At the center of this site sits an arginine, on a helix of the target, faced by three acidic side chains of the binder. The target is the iron-sulfur cluster assembly protein IscA from Micrococcales, which helps build iron-sulfur clusters, and the binder is a nanobody. Structures and binding outcomes alike were computed here; nothing was measured.

Target sequence: MLEPTSVREALASVEPGKQVRVQAALVTEDDVPFLCDSVEDSDPEQCSDPKVEIVGAPIEELGLTERSGELTGEVDIVTTIDDQTATFVGLGSETTTREPP

Starting nanobody: EVQLLESGGGLVQPGGSLRLSCAASGRTSNIKAMGWFRQAPGKGREFVATIWTDDGETYYGDSVKGRFTISRDNSKNTAYLQMNSLRAEDTAVYYCAALVPERTSGGRSYDYYYWGQGTQVTVSS

Predicted structure:
């Protein structure tokens, strides 16, 4: 099981294709989901910097709550981070590190 | 736009030390973090060290912890990598990197890494 990291740590240590487990807030902004370490006290809620867009996440399975037309919640997920986006790999408790075939 | 210029690479014996410098220019007030990554021939890019500009918090790759130290001179927008106890496995091109917010056509900011051209470090007897 991967050790969880913050978004701040994950962004500091980006390696192409490396899986990282992130425990973070997920907040949509104009229907675009972002991961961040904290949210601003605003309406709708917004990610504090640093933030990263996440793609491929199973939004309906993450226990998110809708507020002011946007989704928000705490997540524990495994991603890979390339360039400016994170790509969903799996849930943090269900994903183990292994080499792709 | 940010430009990064590395210096300090070279040939060094195992057990030796080397200090890399990276001077940033351009829109440097927006730099959120500076760091070092490396790439050996035939391998992927590997994380070495990063320092956040707001509080000086540092992160190190497992293979260099205890041997390398990253630091930053805020007045010169320059990051340094002190590399001690060098090993043959540290041979690589070392790239300075800066994490900088960039605005997209939609008006949102995303954090991008800007990269230097790289400096060769060779550890050989």

Residues are numbered sequentially along each chain. The arginine is target Arg8, and in the starting model it formed salt bridges with binder Asp54, Asp55 and Glu57, all in CDR2. Beside it, binder Thr50, Trp52 and Tyr59 lay against target Ala12 on the same helix, and Thr50 also hydrogen-bonded to the Ala12 backbone. Framework Phe47 covered Ala12, Ser13 and Glu15. Further along, Lys32 in CDR1 paired with target Asp49, while Tyr112 and Tyr113 in CDR3 reached Gln84, Leu11 and Val14. The site therefore mixes a positive charge, a greasy helix face and a loop region carrying both Asp49 and Lys51. Each mutant below was compared with the running best at that point.

### Trial 1: Glu102 to arginine

The first mutant carried arginine in place of Glu102, a CDR3 residue with no steady contact to the target. The result was a large predicted gain, and the swap was kept. Arg102 made no steady contact either, but the pose shifted. Gly107 gained a backbone-to-backbone hydrogen bond with target Glu53, and Arg108 reached Val52 and the Asp82 backbone, while Lys32 lost its salt bridge with Asp49 and Thr50 its bond to Ala12. These contacts do not clearly explain so large a change.

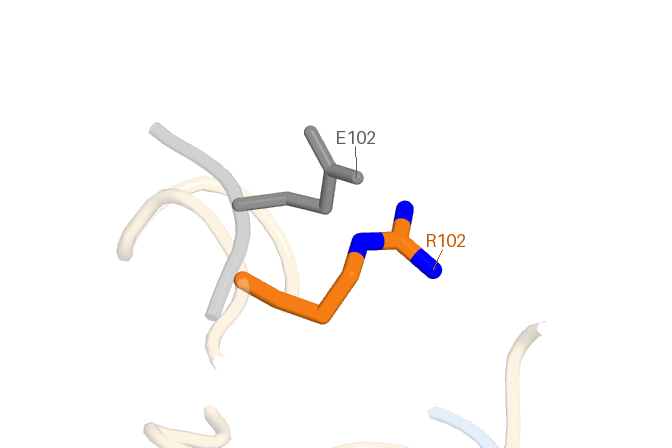
Arginine (orange) in place of Glu102 (gray) in CDR3, with no target residue close enough to be drawn in blue. Here and below, any dashes link polar atoms that lie close in one sampled model; a bond that most other predictions lack is treated as absent in the text.

### Trial 2: Ala33, Asp111 and Tyr112

Three swaps came together: methionine in place of Ala33, asparagine in place of Asp111 and glutamine in place of Tyr112. Ala33 had touched nothing steadily and Asp111 only grazed target Asp83, whereas Tyr112 packed against Ala12 and hydrogen-bonded to its backbone. The trio was a better predicted binder and became the running best. The pose moved again: Met33 now covered Ala12, Asn111 hydrogen-bonded to the Lys51 backbone, and Thr50 regained its bond to the Ala12 backbone. Gln112 had little contact left. Removing a negative charge near Asp83 may have helped, though the three effects cannot be separated.

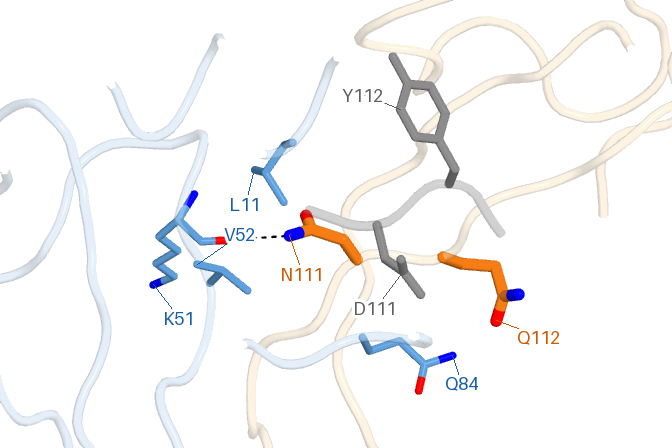
Asparagine in place of Asp111 and glutamine in place of Tyr112, near target Leu11, Lys51, Val52 and Gln84.

### Trial 3: Ser109 to glutamate

Next came glutamate in place of Ser109, a small CDR3 residue that rested against target Phe34. The modelled interface deteriorated badly, and the swap was dropped. Glu109 did form a salt bridge with Lys51, but it also brought a negative charge close to Asp49 and gave up the contact with Phe34. Repulsion from Asp49 probably outweighed the new pairing.

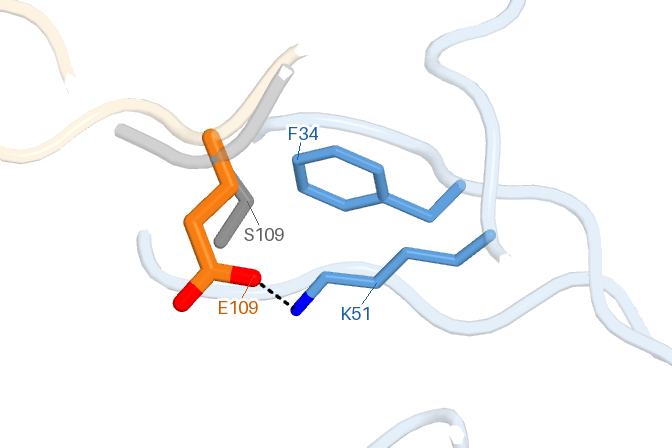
Glutamate in place of Ser109, near target Phe34 and Lys51.

### Trial 4: Lys32, Pro101 and Tyr113

This mutant combined leucine in place of Lys32, valine in place of Pro101 and phenylalanine in place of Tyr113. Neither Lys32 nor Pro101 had a steady contact; Tyr113 packed against Val14 and hydrogen-bonded to the Leu11 backbone. A predicted gain followed, and all three swaps were carried forward. Leu32 settled on Asp49 and Pro50, Val101 just reached Asp49, and Phe113 lost the hydrogen bond but covered Leu11, Val14 and Asp83. Arg108 and Tyr110 both moved onto Phe34. Greater nonpolar contact is a plausible reason, with the credit shared among the three.

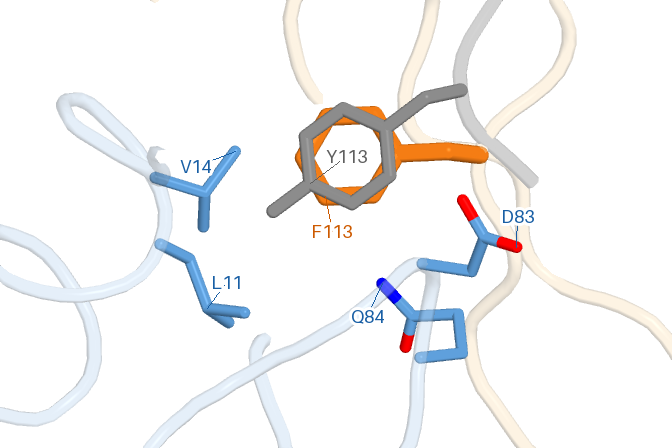
Phenylalanine in place of Tyr113, near target Leu11, Val14, Asp83 and Gln84.

### Trial 5: Phe113 to glutamine

Glutamine in place of Phe113 tested the ring that lay against Leu11, Val14 and Asp83. The predicted loss was large, and the running best stood. Gln113 found a hydrogen bond to target Gln84 but no longer packed on the nonpolar pair. Phe37 also came away from Val14, and Arg45 lost its salt bridge with Asp83. A polar side chain seems a poor replacement for an aromatic one beside Leu11 and Val14.

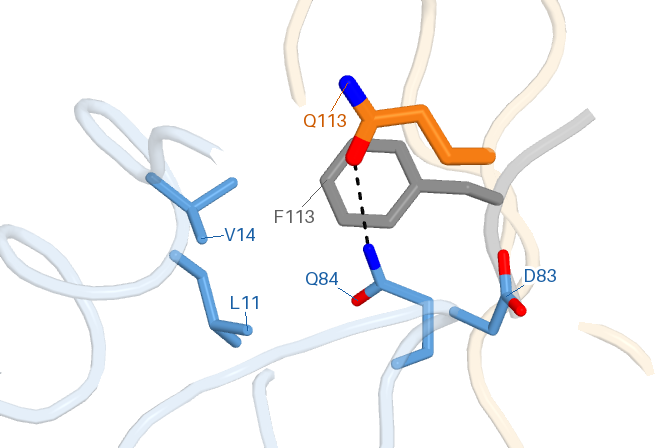
Glutamine in place of Phe113, near target Leu11, Val14, Asp83 and Gln84.

### Trial 6: Asn111 to threonine

Here threonine stood in place of Asn111, whose side chain hydrogen-bonded to Asp49 and to the Lys51 backbone while resting on Lys51. The mutant was a poorer predicted binder and was not kept. Thr111 preserved the bond to the Lys51 backbone and touched Pro50, but the one to Asp49 was gone. Threonine's shorter reach for polar contacts is the likely reason.

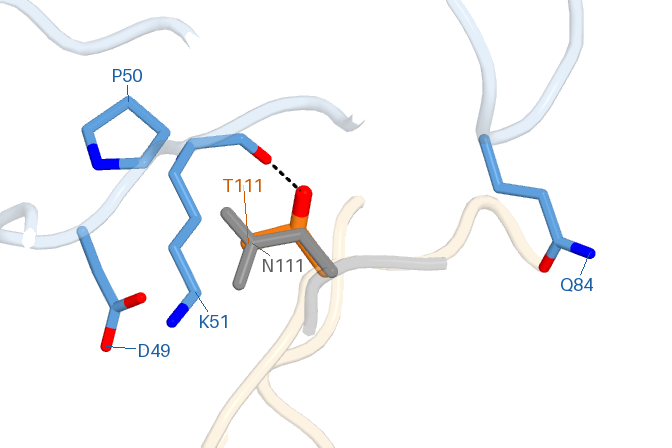
Threonine in place of Asn111, near target Asp49, Pro50, Lys51 and Gln84.

### Trial 7: Tyr59 to leucine

Leucine in place of Tyr59 removed an aromatic ring that lay against Glu9 and Ala12. The modelled interaction was about as strong as before, so the running best was retained. Leu59 still packed on Ala12 but left Glu9. Nonpolar contact with Ala12 may be most of what this position supplies.

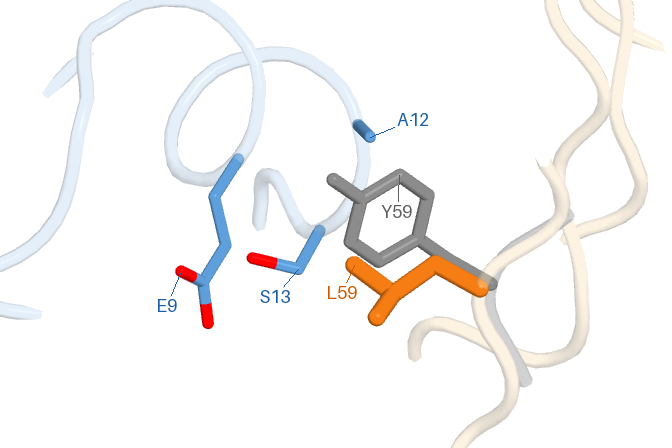
Leucine in place of Tyr59, near target Glu9, Ala12 and Ser13.

### Trial 8: Asn111, Gln112 and Phe113

Valine in place of Asn111, arginine in place of Gln112 and isoleucine in place of Phe113 were tried together. Asn111 held Asp49 and Lys51, Gln112 barely met Gln84, and Phe113 covered Leu11, Val14 and Asp83. The modelled interface became much worse, and none of the swaps was adopted. Val111 kept only a contact with Pro50, Arg112 lay on Gln84, and Ile113 lost Leu11 despite a new backbone bond to Asp83. Valine cannot replace asparagine's side-chain hydrogen bonds, which probably contributed, though the share of each swap is unknown.

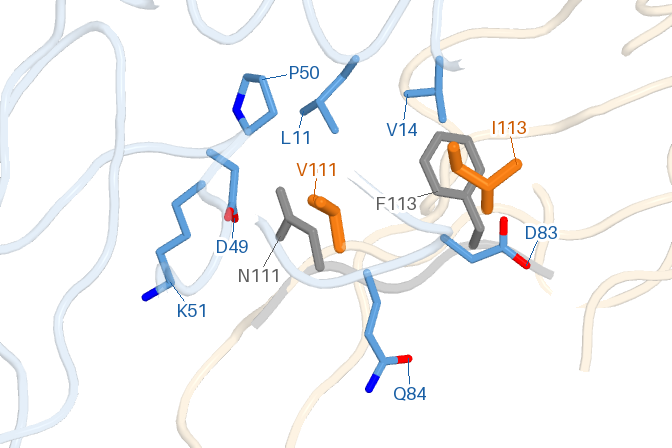
Isoleucine in place of Phe113 and valine in place of Asn111, near target Leu11, Val14, Asp49, Pro50, Lys51, Asp83 and Gln84.

### Trial 9: Tyr59, Leu99 and Phe113

This mutant had aspartate in place of Tyr59, valine in place of Leu99 and asparagine in place of Phe113. The old residues packed on Glu9 and Ala12, on Leu11, and on Leu11, Val14 and Asp83, respectively. It brought a large predicted loss and was rejected. The model did not settle on a trustworthy placement, so there are no new contacts to interpret. One possible factor is the negative charge of Asp59, introduced where tyrosine had lain against Glu9.

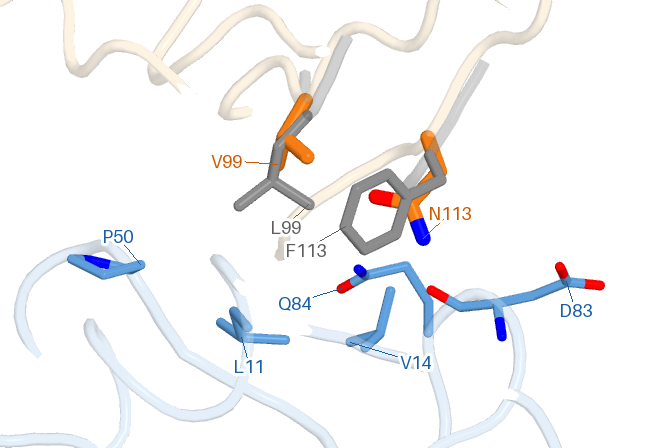
Asparagine in place of Phe113 and valine in place of Leu99, near target Leu11, Val14, Pro50, Asp83 and Gln84.

### Trial 10: Thr50 to valine

Valine in place of Thr50 kept a similar size but removed the hydroxyl that bonded to the Ala12 backbone. The modelled interaction got weaker, and Thr50 stayed. Val50 still packed on Ala12, but without the hydrogen bond, and neighboring Trp52 lost its own contact with Ala12. The missing polar group is the likely cause.

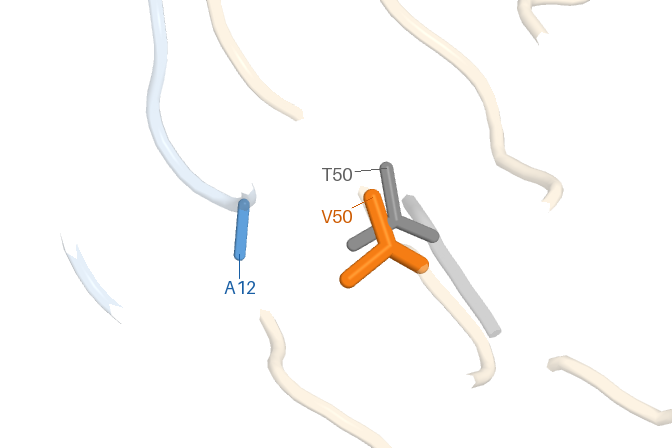
Valine in place of Thr50, near target Ala12.

### Trial 11: Tyr110 to lysine

Lysine in place of Tyr110 changed a CDR3 residue that lay on Phe34. Predicted binding was essentially unchanged, and the swap was not carried forward. Lys110 gave up Phe34 for a hydrogen bond to Gln84, while Arg108 left Phe34 and packed on Asp30. The new polar contacts may have offset the lost aromatic one.

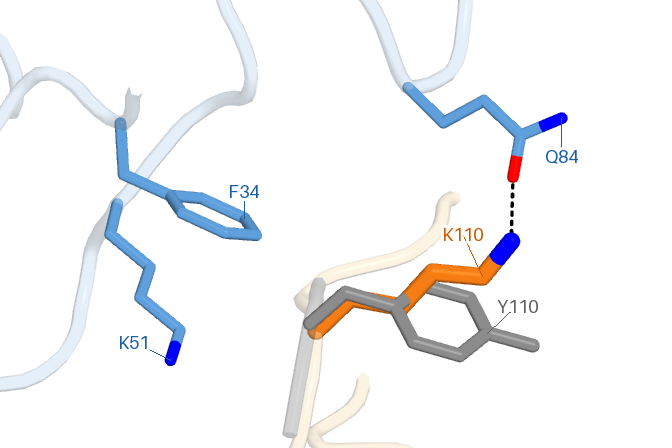
Lysine in place of Tyr110, near target Phe34, Lys51 and Gln84.

### Trial 12: Thr50, Arg108 and Tyr110

Serine in place of Thr50, lysine in place of Arg108 and threonine in place of Tyr110 were combined. Thr50 held Ala12, Tyr110 lay on Phe34, and Arg108 covered Glu29, Val32 and Phe34 while forming a salt bridge with Asp30. The outcome was a predicted loss, leaving the running best in place. Ser50 kept its hydrogen bond but not its packing, and Thr110 still touched Phe34. Lys108 only skimmed Asp30 and Gln46, so the lost salt bridge may have mattered most, although no single swap was isolated.

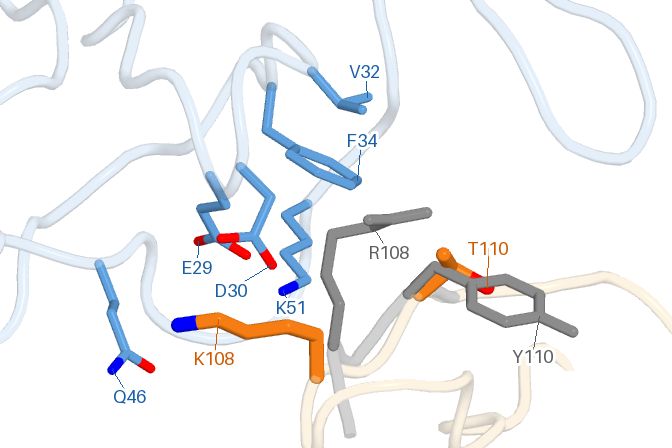
Lysine in place of Arg108 and threonine in place of Tyr110, near target Glu29, Asp30, Val32, Phe34, Gln46 and Lys51.

### Trial 13: Asp55, Ser109 and Asn111

Asparagine in place of Asp55, aspartate in place of Ser109 and tyrosine in place of Asn111 altered three contact residues. Asp55 paired with Arg8, Ser109 hydrogen-bonded to Lys51, and Asn111 held Asp49 and Lys51. This was a far poorer predicted binder, and it was set aside. Asn55 kept a hydrogen bond to Arg8 without the charge, and Tyr111 still met Asp49 and Lys51. Asp109, however, sat close to Asp49, and repulsion between the two is a reasonable suspect, as it was for Glu109.

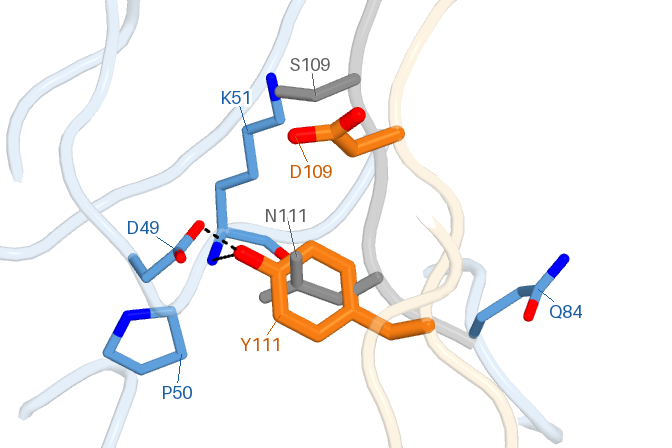
Tyrosine in place of Asn111 and aspartate in place of Ser109, near target Asp49, Pro50, Lys51 and Gln84.

### Trial 14: Trp52, Asn111 and Phe113

Phenylalanine replaced both Trp52 and Asn111, and arginine stood in place of Phe113. Trp52 covered Arg8, Ala12 and Pro50; Asn111 bonded to Asp49 and Lys51; Phe113 lay on Leu11, Val14 and Asp83. The modelled interface deteriorated, and the swaps were discarded. Phe52 lost Pro50, while Phe111 packed on Leu11, Val52, Asp83 and Gln84. Arg113 gained a salt bridge with Asp83, but Arg45 lost the one it had there, so charge pairing was perhaps traded more than added.

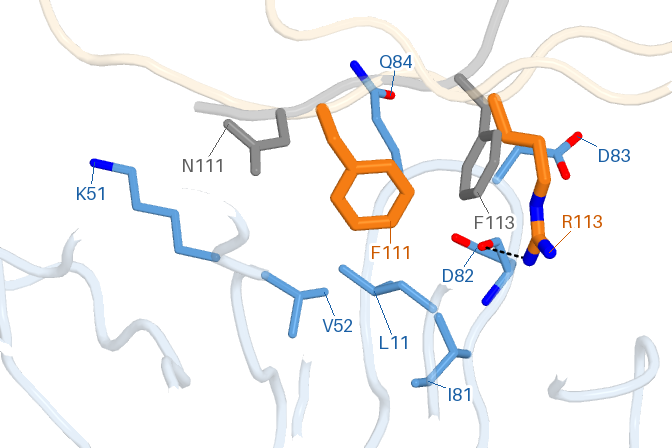
Phenylalanine in place of Asn111 and arginine in place of Phe113, near target Leu11, Lys51, Val52, Ile81, Asp82, Asp83 and Gln84.

### Trial 15: Asp54, Tyr59 and Asn111

Glutamine in place of Asp54 and of Asn111 was joined by phenylalanine in place of Tyr59. Asp54 paired with Arg8, Tyr59 lay on Glu9 and Ala12, and Asn111 held Asp49 and Lys51. Together they made a poorer predicted binder, and the running best did not change. Phe59 and Gln111 reproduced the old contacts, whereas Gln54 had no steady contact. Loss of the negative charge facing Arg8 is the most visible explanation, but not an isolated one.

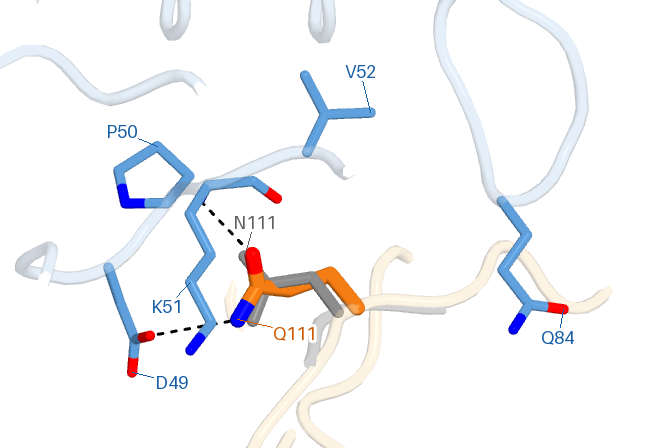
Glutamine in place of Asn111, near target Asp49, Pro50, Lys51, Val52 and Gln84.

### Trial 16: Asp54, Leu99 and Val101

Tryptophan in place of Asp54, glutamine in place of Leu99 and asparagine in place of Val101 formed the next mutant. Asp54 paired with Arg8, Leu99 packed on Leu11, and Val101 had only slight contact with Asp49. A large predicted loss resulted, and nothing was kept. No reliable placement emerged, so new contacts cannot be described. The swaps did remove a charge facing Arg8 and a nonpolar partner for Leu11, either of which could have hurt.

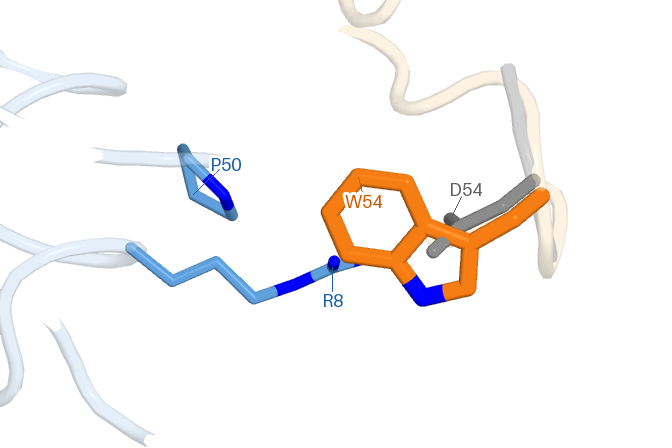
Tryptophan in place of Asp54, near target Arg8 and Pro50.

### Trial 17: Thr53, Ser109 and Tyr110

Valine in place of Thr53, leucine in place of Ser109 and isoleucine in place of Tyr110 all added nonpolar character. Thr53 had no steady contact, Ser109 bonded to Lys51 through both backbone and side chain, and Tyr110 lay on Phe34. The modelled interaction stayed level, and the swaps were not adopted. Leu109 retained the backbone bond to Lys51, and Ile110 still packed on Phe34. Keeping those two contacts may explain the small effect.

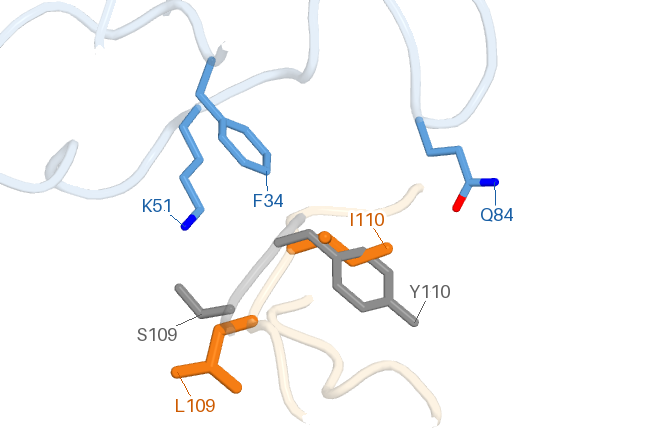
Leucine in place of Ser109 and isoleucine in place of Tyr110, near target Phe34, Lys51 and Gln84.

### Trial 18: Asp54, Asp55 and Tyr59

Asparagine in place of Asp54, histidine in place of Asp55 and tryptophan in place of Tyr59 changed CDR2 alone. Both aspartates paired with Arg8, and Tyr59 lay on Glu9 and Ala12. The mutant showed a predicted loss and was dropped. Trp59 kept both of its partners, but neither Asn54 nor His55 held Arg8. Losing two negative charges opposite an arginine is the likely reason.

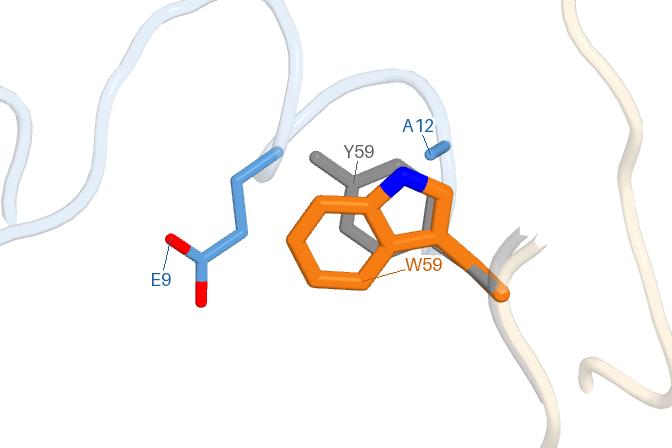
Tryptophan in place of Tyr59, near target Glu9 and Ala12.

### Trial 19: Asp54, Asp55 and Phe113

Phenylalanine in place of Asp54, glutamate in place of Asp55 and asparagine in place of Phe113 were tested together. Both aspartates paired with Arg8, and Phe113 covered Leu11, Val14 and Asp83. The modelled interaction became far weaker, and the running best survived. Glu55 preserved its salt bridge, but Phe54 touched nothing steadily. Asn113 hydrogen-bonded to Asp83 and lost the nonpolar pair, a likely contributor given the similar fall with glutamine there.

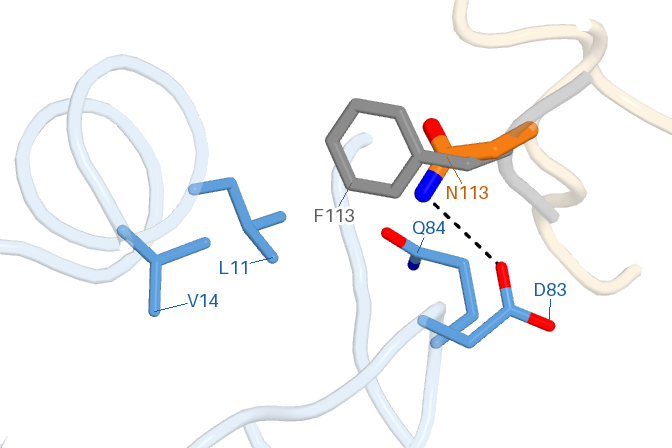
Asparagine in place of Phe113, near target Leu11, Val14, Asp83 and Gln84.

### The final design

The overall best was the design reached in Trial 4, with Leu32, Met33, Val101, Arg102, Asn111, Gln112 and Phe113. It was a far better predicted binder than the starting nanobody.

Final nanobody: EVQLLESGGGLVQPGGSLRLSCAASGRTSNILMMGWFRQAPGKGREFVATIWTDDGETYYGDSVKGRFTISRDNSKNTAYLQMNSLRAEDTAVYYCAALVVRRTSGGRSYNQFYWGQGTQVTVSS

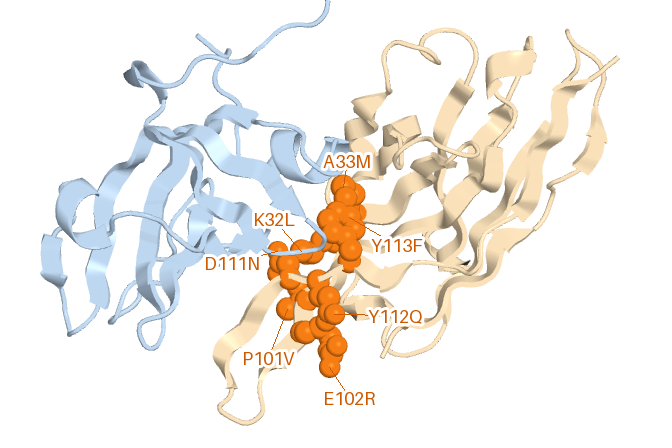
The whole final complex, with the target in pale blue, the nanobody in pale orange and the side chains that differ from the start as orange spheres.

### What this target wants from a binder

The predictions favor a negative patch in CDR2 facing target Arg8. Every mutant without Asp54 was predicted to bind less well, though always alongside other swaps; glutamate at 55 kept the salt bridge, and Glu57 was never varied. Next to this patch, position 50 favored threonine, which both packs on Ala12 and bonds to its backbone. Position 59 accepted leucine, so it seems to need nonpolar bulk more than a particular ring.

In CDR3, position 113 called for phenylalanine against Leu11 and Val14. Glutamine alone was costly, and isoleucine, asparagine and arginine all appeared in weaker combinations. Position 111 favored asparagine, which reaches both Asp49 and Lys51; threonine alone was worse, and no other replacement came with a gain. Leu99, which lies on Leu11, is best left alone, although it was never tested singly.

Near Asp49, an acid at position 109 is the clearest thing to avoid: glutamate alone brought a large predicted loss, and aspartate was part of another. Position 110 was more forgiving, since lysine alone changed little. Arg108, which pairs with Asp30 and covers Phe34, looks worth keeping, but lysine there was tried only in a group. Leu32 and Met33 add nonpolar contact, yet their separate value is unknown. Arg102 remains the puzzle: a large predicted gain from a residue that never steadily touched the target.